Designing a minibinder against SinR

The target is SinR, a helix-turn-helix transcriptional regulator from Pseudomonadota, and the sequence used may be one domain of it.

Target sequence: MPKNQSNYKQLFSHNLRRLRESKNISQENLANLAGLHRTYVSSVERGERNISIDSMEKLANALNVDIRELLDPKLLKE

Starting binder, 91 residues: SWGMSPEHRENILRFLAGFARMVEKGQVSPSGAELLVLAIRVVLRNMRQGGALSEEVEREAERLIEELRKNPRDPEILRRAIEFLRRLLSQ

Backbone model:
């Protein structure tokens, strides 16, 4: 994972994508469930956007996961 | 009145319209019922935070979640969950 950028941005992006895909949720459906725009979700997953704490909470609620799962470094060890 | 922004409500309605079209085409996957479970939980969470969640609505939601998980491809159960959500969002 990128050591020359914010570890938390890349960690969140990676965990978000993996959790969303494991639940078979499209970026569009996730955005709609979270009350966010689809392009915002896609840019966060590509690591191209700093995410606000408010948006992190919205995404965690939409996925029905604890926000700590989106910040868990264990998912990066694969 | 109850905690969900108009934009978020509109997003959920858009999700439901797309899901309803998949139900009519018989193209809902087993994971599709879990999408409806997630939508129910998002709406209930917002109703609870806004002080609008009654015990009756909560019990109906939990019954629907149970039915969705037991019969994830049953189009009647899927339609019932969609209509439940539409009713809540119309308030």
């Amino acid at each position: 994972m990128p050591k020359n950028q914010s570890n938390y941005k890349q960690l969140f992006s990676h965990n978000l994508r993996r959790l969303r895909e494991s639940k078979n949720i499209s970026q569009e459906n996730l955005a709609n469930l979270a009350g966010l725009h689809r392009t915002y979700v896609s840019s966060v997953e590509r690591g191209e956007r700093n995410i606000s704490i408010d948006s992190m909470e919205k995404l965690a609620n939409a996925l029905n996961v604890d926000i700590r799962e989106l910040l868990d470094p264990k998912l990066l060890k694969e | 009145s109850w905690g969900m922004s108009p934009e978020h409500r509109e997003n959920i309605l858009r999700f439901l319209a797309g899901f309803a079209r998949m139900v009519e085409k018989g193209q809902v996957s087993p994971s599709g019922a879990e999408l409806l479970v997630l939508a129910i939980r998002v709406v209930l969470r917002n109703m609870r935070q806004g002080g609008a969640l009654s015990e009756e609505v909560e019990r109906e939601a939990e019954r629907l979640i149970e039915e969705l998980r037991k019969n994830p491809r049953d189009p009647e159960i899927l339609r019932r969950a969609i209509e439940f959500l539409r009713r809540l969002l119309s308030q």

The site spans the target's helical residues Lys23, Asn29, Asn32, Leu33, Ala34, Asn61, Ala62 and Leu63, and its loop residues Asn24, Ile25, Gly35 and Asn64. The binder faces it with His8, Asn11, Ile12 and Phe15 from its first helix, and Ser31, Leu35, Leu38 and Arg45 from its second. Every structure and change in binding here is predicted, not measured. Each trial makes substitutions in the running best, initially the starting binder.

Is asparagine 11 to tyrosine, with leucine 35 to methionine and leucine 38 to phenylalanine, predicted to be better, worse or a tie? Far worse. The original side chains rest against target Asn32, Ile25, and Leu33 and Asn64, respectively. The variant cannot be placed reliably on the target. Two new aromatic rings may crowd the interface, but no single substitution can be blamed.

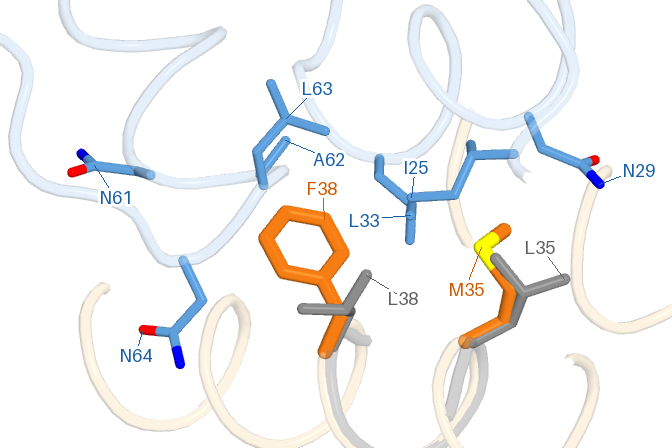
Leucine 38 to phenylalanine and leucine 35 to methionine, overlaid on the earlier pose near target Ile25 and Leu33, with old side chains gray, new ones orange and target residues blue. Only one of the repeated predictions is pictured each time, with dashes for its possible hydrogen bonds; the discussion ignores those that don't recur across predictions.

Which way do isoleucine 12 to methionine, arginine 14 to glutamate and leucine 35 to arginine shift predicted affinity? Sharply downward. Binder Met12 keeps the contact with target Leu33, and Arg35 trades contact with target Ile25 for a hydrogen bond to the Asn24 backbone. Binder Arg14 only brushed target Asn32, but Glu14 brings a negative charge close to target Glu28. That repulsion plausibly contributes.

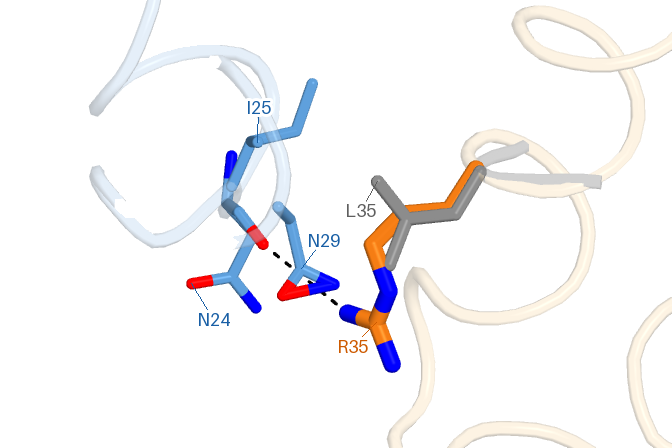
Leucine 35 to arginine, with target Asn24, Ile25 and Asn29.

Is weaker binding expected from phenylalanine 15 to tyrosine, arginine 41 to alanine and arginine 45 to isoleucine? Yes, much weaker binding is predicted. In the running best, Phe15 lies against target Asn29 and Leu33, Arg41 grazes target Asn64, and Arg45 hydrogen-bonds to target Asn61. Isoleucine cannot make that bond, and tyrosine adds a hydroxyl near a hydrophobic contact. With no dependable pose, either explanation is conjecture.

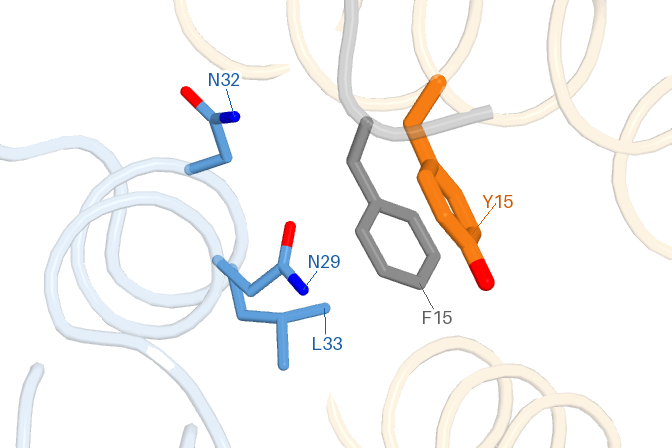
Phenylalanine 15 to tyrosine, with target Asn29, Asn32 and Leu33.

Does isoleucine 12 to tryptophan, with arginine 45 to leucine, weaken predicted binding? Yes, severely. Binder Ile12 sits against target Leu33, where tryptophan may be too bulky, and leucine cannot reproduce arginine's hydrogen bond to target Asn61. The variant's position on the target is uncertain.

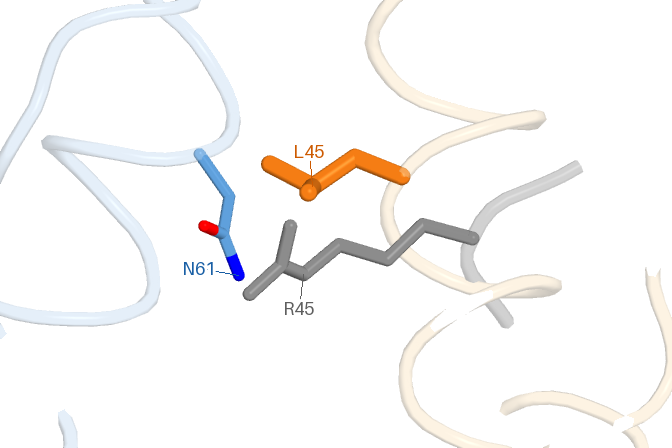
Arginine 45 to leucine, with target Asn61.

Better, worse or tie: what is predicted for asparagine 11 to valine, leucine 38 to valine and valine 42 to alanine? Worse, by a wide margin. Binder Asn11 meets target Asn32, Leu38 reaches target Leu33 and Asn64, and Val42 lightly touches target Leu33, Asn61 and Ala62. Shortening the last two could leave a hollow, though no trustworthy complex emerges to confirm it.

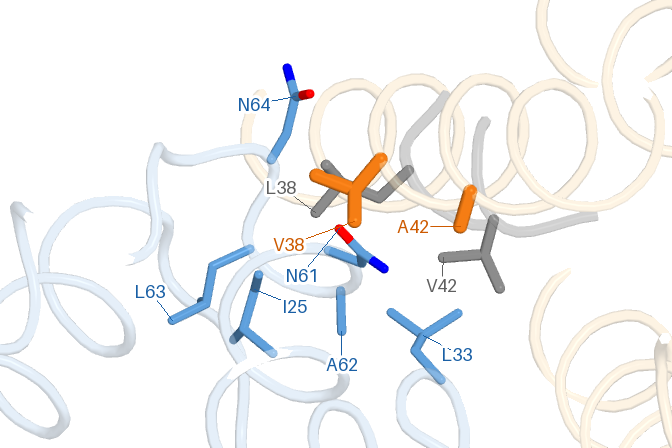
Leucine 38 to valine and valine 42 to alanine, with target Leu33, Ala62 and Leu63.

In which direction do histidine 8 to serine, valine 42 to tyrosine and arginine 45 to serine move computed affinity? Downward; it likely drops steeply. Binder His8 hydrogen-bonds to the backbone of target Leu33 and Gly35, and Arg45 to target Asn61. Serines are probably too short for either job, while tyrosine needs far more room than valine. The variant finds no convincing pose.

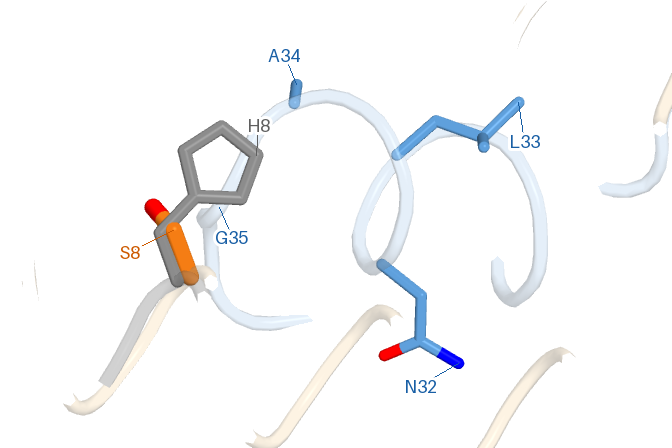
Histidine 8 to serine, overlaid on the earlier pose near target Leu33, Ala34 and Gly35.

Should leucine 38 to valine, alanine 39 to tryptophan and arginine 45 to lysine be expected to bind less well than the running best? Yes, far less well. Binder Ala39 just reaches target Leu33, so tryptophan may overfill that space as its neighbor at 38 shrinks. Lysine keeps the charge facing target Asn61 but lacks arginine's broad hydrogen-bonding group. The new contacts cannot be modelled with confidence.

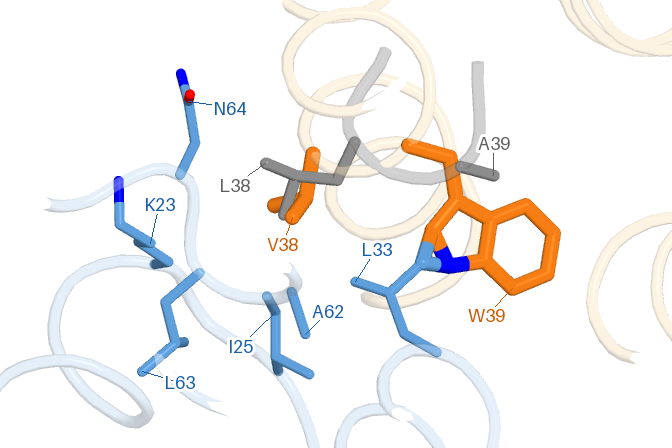
Leucine 38 to valine and alanine 39 to tryptophan, with target Ile25, Leu33 and Leu63.

Is modelled binding weakened by isoleucine 12 to alanine and leucine 38 to isoleucine? Yes, greatly. Both original side chains contact target Leu33, and the variant has no reliable placement. Alanine removes hydrophobic surface, while isoleucine keeps leucine's size but branches nearer the backbone. Shape may matter here as well as hydrophobicity.

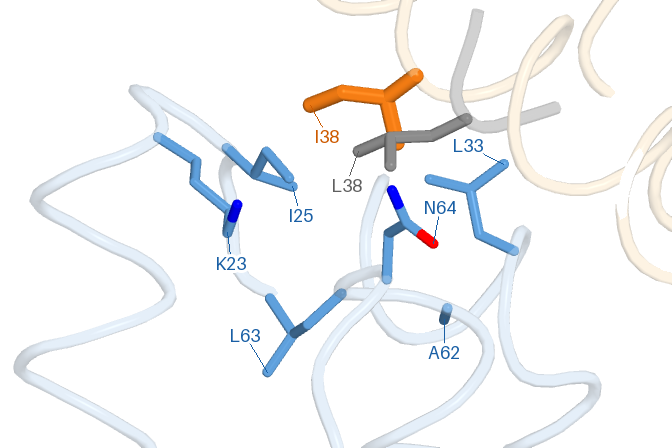
Leucine 38 to isoleucine, with target Leu33, Leu63 and Asn64.

Does the prediction tag leucine 35 to valine, with arginine 45 to glutamate, as better, worse or a tie? Much worse. Binder Leu35 nestles against target Ile25, whereas Val35 only skims it and nearby Asn24, Asn29 and Leu33. Binder Glu45 loses the hydrogen bond to target Asn61 and hardly reaches it. Loosening both contacts probably explains the drop.

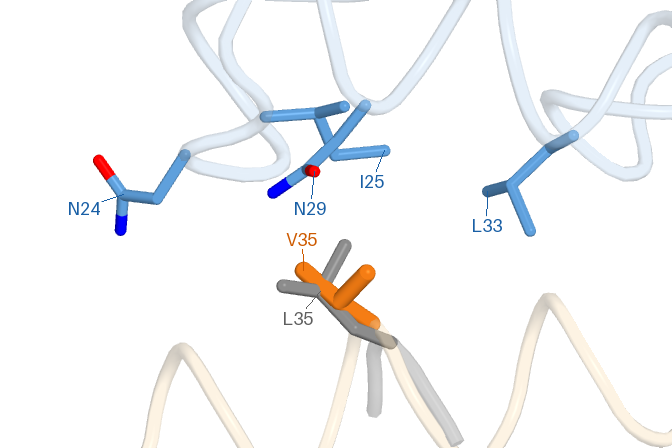
Leucine 35 to valine, with target Asn24, Ile25, Asn29 and Leu33.

Where do asparagine 11 to glycine and arginine 45 to asparagine send predicted affinity? In neither direction; it is likely about unchanged. Binder Gly11 makes only faint contact with target Asn32, and Asn45 has no lasting partner. Binder His8 also loses its bond to target Gly35, and Leu38 its contact with target Leu33. However, binder Arg14 gains a hydrogen bond to target Asn32, and Val42 settles against target Ala62. Gains may offset losses, so Arg45 is not always indispensable. The starting binder remains the running best.

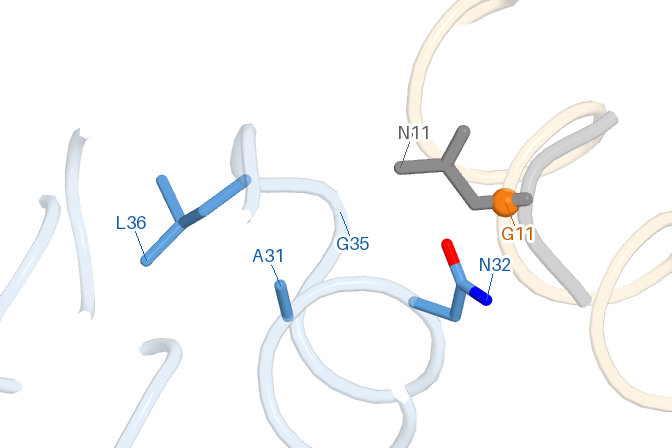
Asparagine 11 to glycine, with target Ala31, Asn32, Gly35 and Leu36.

Is poorer binding expected after leucine 35 to asparagine, asparagine 46 to glutamine and glycine 50 to alanine? No; better binding is predicted. Binder Asn35 keeps the contact with target Ile25 and adds a hydrogen bond to the Asn24 backbone, suiting a loop that offers both polar and hydrophobic groups. Binder Leu38 shifts from target Leu33 to Leu63, and Val42 closes on target Ala62. Positions 46 and 50 have no regular target contact before or after, although alanine could steady the helix, so the credit cannot be divided. All three substitutions carry forward into the new running best.

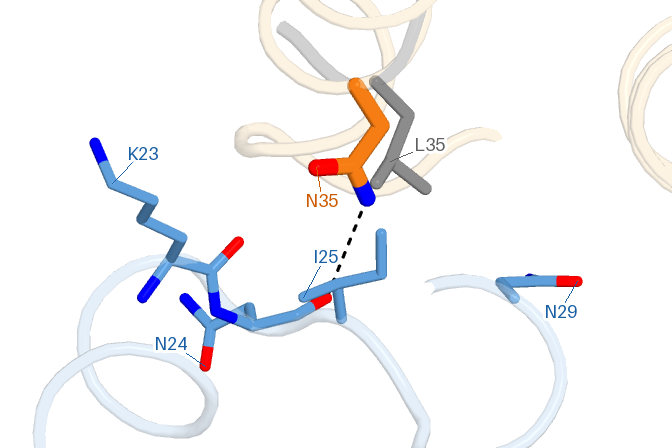
Leucine 35 to asparagine, with target Lys23, Asn24, Ile25 and Asn29.

Do arginine 14 to tyrosine, phenylalanine 15 to tyrosine and asparagine 35 to glutamine weaken predicted binding? Yes, heavily. Binder Tyr14 brushes target Glu28 and Asn32 as arginine did, but without a positive charge. Binder Gln35 preserves both asparagine contacts, and Leu38 gains one with target Ile25. Binder Tyr15 keeps target Asn29 but loses Leu33, the clearest suspect. A bond to the target's Asn24 backbone evidently does not guarantee a favorable prediction.

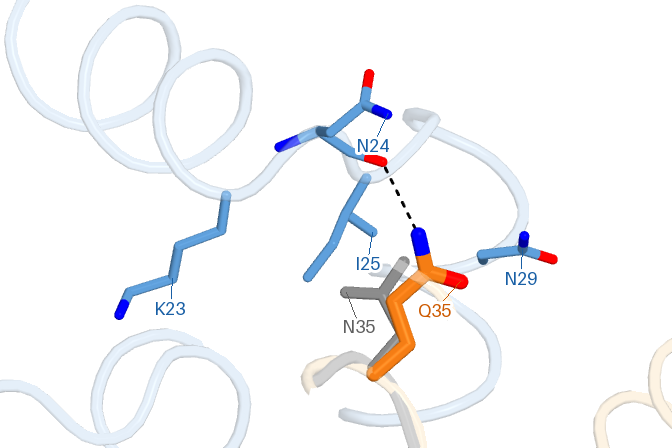
Asparagine 35 to glutamine, with target Lys23, Asn24, Ile25 and Asn29.

Are phenylalanine 15 to tyrosine, leucine 38 to valine and arginine 45 to lysine together predicted to be better, worse or a tie? Far worse. The replaced side chains contact target Asn29 and Leu33, Leu63, and Asn61, respectively, and the variant cannot be positioned with confidence. Each substitution looks conservative, yet each has already appeared in a poorly rated combination.

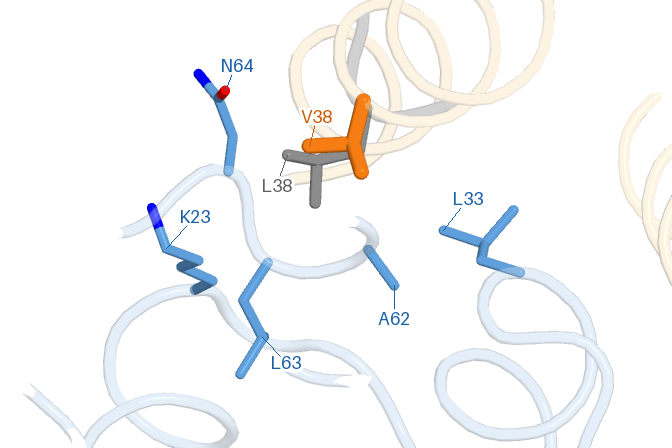
Leucine 38 to valine, overlaid on the earlier pose near target Leu33, Ala62 and Leu63.

How does modelled affinity shift with arginine 14 to leucine, phenylalanine 15 to tryptophan and leucine 38 to tyrosine? It likely falls a long way. Binder position 14 loses its positive charge near target Glu28, and larger rings replace the side chains resting on target Leu33 and Leu63. Crowding is plausible, but the pose is too uncertain to show it.

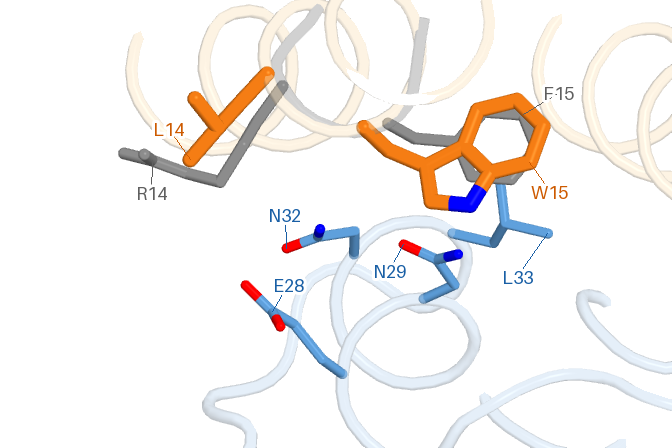
Phenylalanine 15 to tryptophan and arginine 14 to leucine, overlaid on the earlier pose near target Glu28, Asn29, Asn32 and Leu33.

Would histidine 8 to serine, with asparagine 11 to serine, be expected to bind less well than the running best? Yes, weaker binding is predicted. Binder Ser11 still meets target Asn32. Binder Ser8, however, gives up histidine's hydrogen bonds to the backbone of target Leu33 and Gly35 and its snug contact with Ala34 and Gly35. Position 8 is the likelier cause.

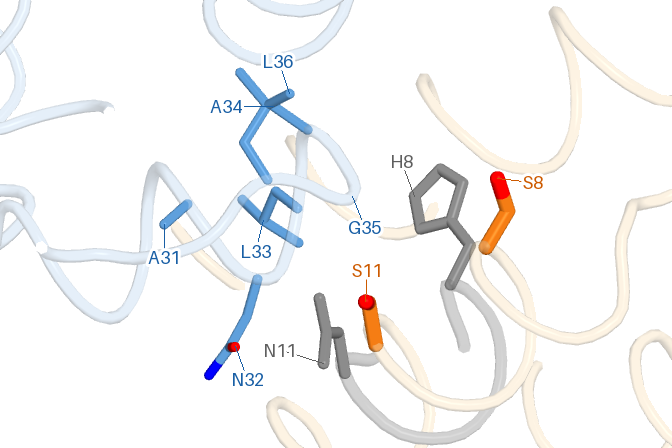
Histidine 8 to serine and asparagine 11 to serine, with target Asn32, Leu33, Ala34 and Gly35.

Does modelled binding weaken with asparagine 11 to glycine, phenylalanine 15 to valine and leucine 38 to arginine? Yes, drastically, and no credible pose remains. Glycine facing target Asn32 was part of an earlier tie, so suspicion falls on the other two. Valine removes the ring covering target Asn29 and Leu33, and arginine puts a charge where leucine met target Leu63.

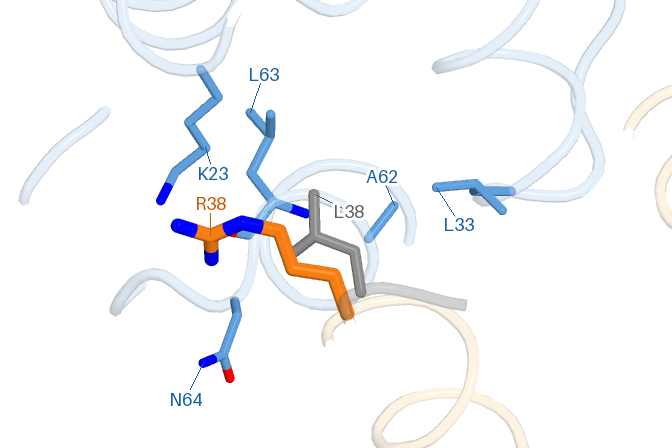
Leucine 38 to arginine, overlaid on the earlier pose near target Lys23, Leu33 and Leu63.

Which predicted tag fits valine 42 to asparagine with arginine 45 to asparagine: better, worse or tie? Worse, and greatly so. Binder Asn42 replaces firm contact with target Ala62 with glancing touches, and Asn45 leaves target Asn61 and only grazes Asn64. New contacts from binder Ser31 to the target's Asn24 backbone and from Leu38 to target Lys23 do not compensate. Since Asn45 also appeared in the tie, losing hydrophobic Val42 may matter more, though the accompanying sequences differ.

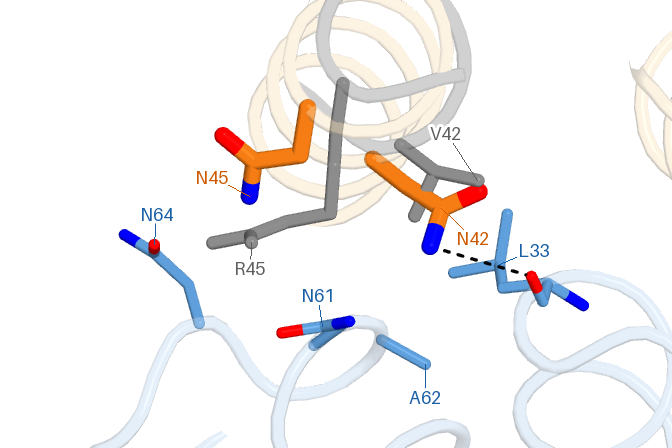
Valine 42 to asparagine and arginine 45 to asparagine, with target Leu33, Asn61, Ala62 and Asn64.

Which way do asparagine 11 to glycine and arginine 41 to asparagine move predicted affinity? Upward; it likely rises. Binder Gly11 eases away from target Asn32, and Asn41 touches target Asn64 as lightly as arginine did. The gains lie elsewhere: binder Arg14 hydrogen-bonds to target Asn32 and Arg45 to target Asn64, although His8 loses its bond to target Gly35. The Arg14 bond also accompanied glycine in the tie, suggesting that the smaller neighbor makes room for it. Neither substitution is tested alone, and both carry forward.

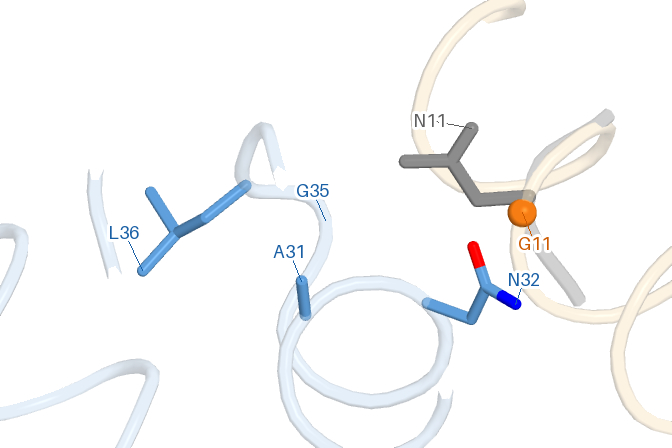
Asparagine 11 to glycine, with target Ala31, Asn32, Gly35 and Leu36.

This variant is the best overall, with a confidently modelled interface and better predicted binding than the start. It carries Gly11, Asn35, Asn41, Gln46 and Ala50.

Final binder: SWGMSPEHREGILRFLAGFARMVEKGQVSPSGAENLVLAINVVLRQMRQAGALSEEVEREAERLIEELRKNPRDPEILRRAIEFLRRLLSQ

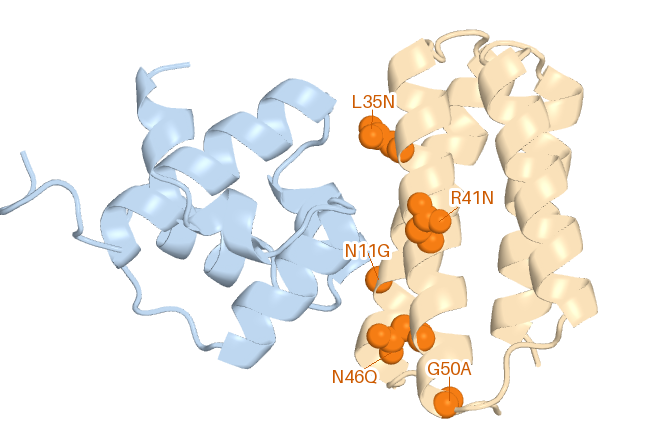
The final complex, with the target pale blue, the binder pale orange and side chains that differ from the start as orange spheres.

The predictions favor a closely fitted hydrophobic center: binder Phe15 against target Asn29 and Leu33, Leu38 against target Leu63, and Val42 against target Ala62. Every variant that alters one of these positions, or Ile12, fares far worse, though always with other substitutions present.

Around that center, they favor polar side chains with the reach to hydrogen-bond: binder His8 to the target's Leu33 backbone, Arg14 to target Asn32, Ser31 and Asn35 to target Asn24, and Arg45 to target Asn61 and Asn64. Small neighbors, Gly11 and Asn41, may give the arginines room. The predictions argue against added bulk, shortened side chains or new polarity in the center, serine at binder position 8, and negative charge near target Glu28.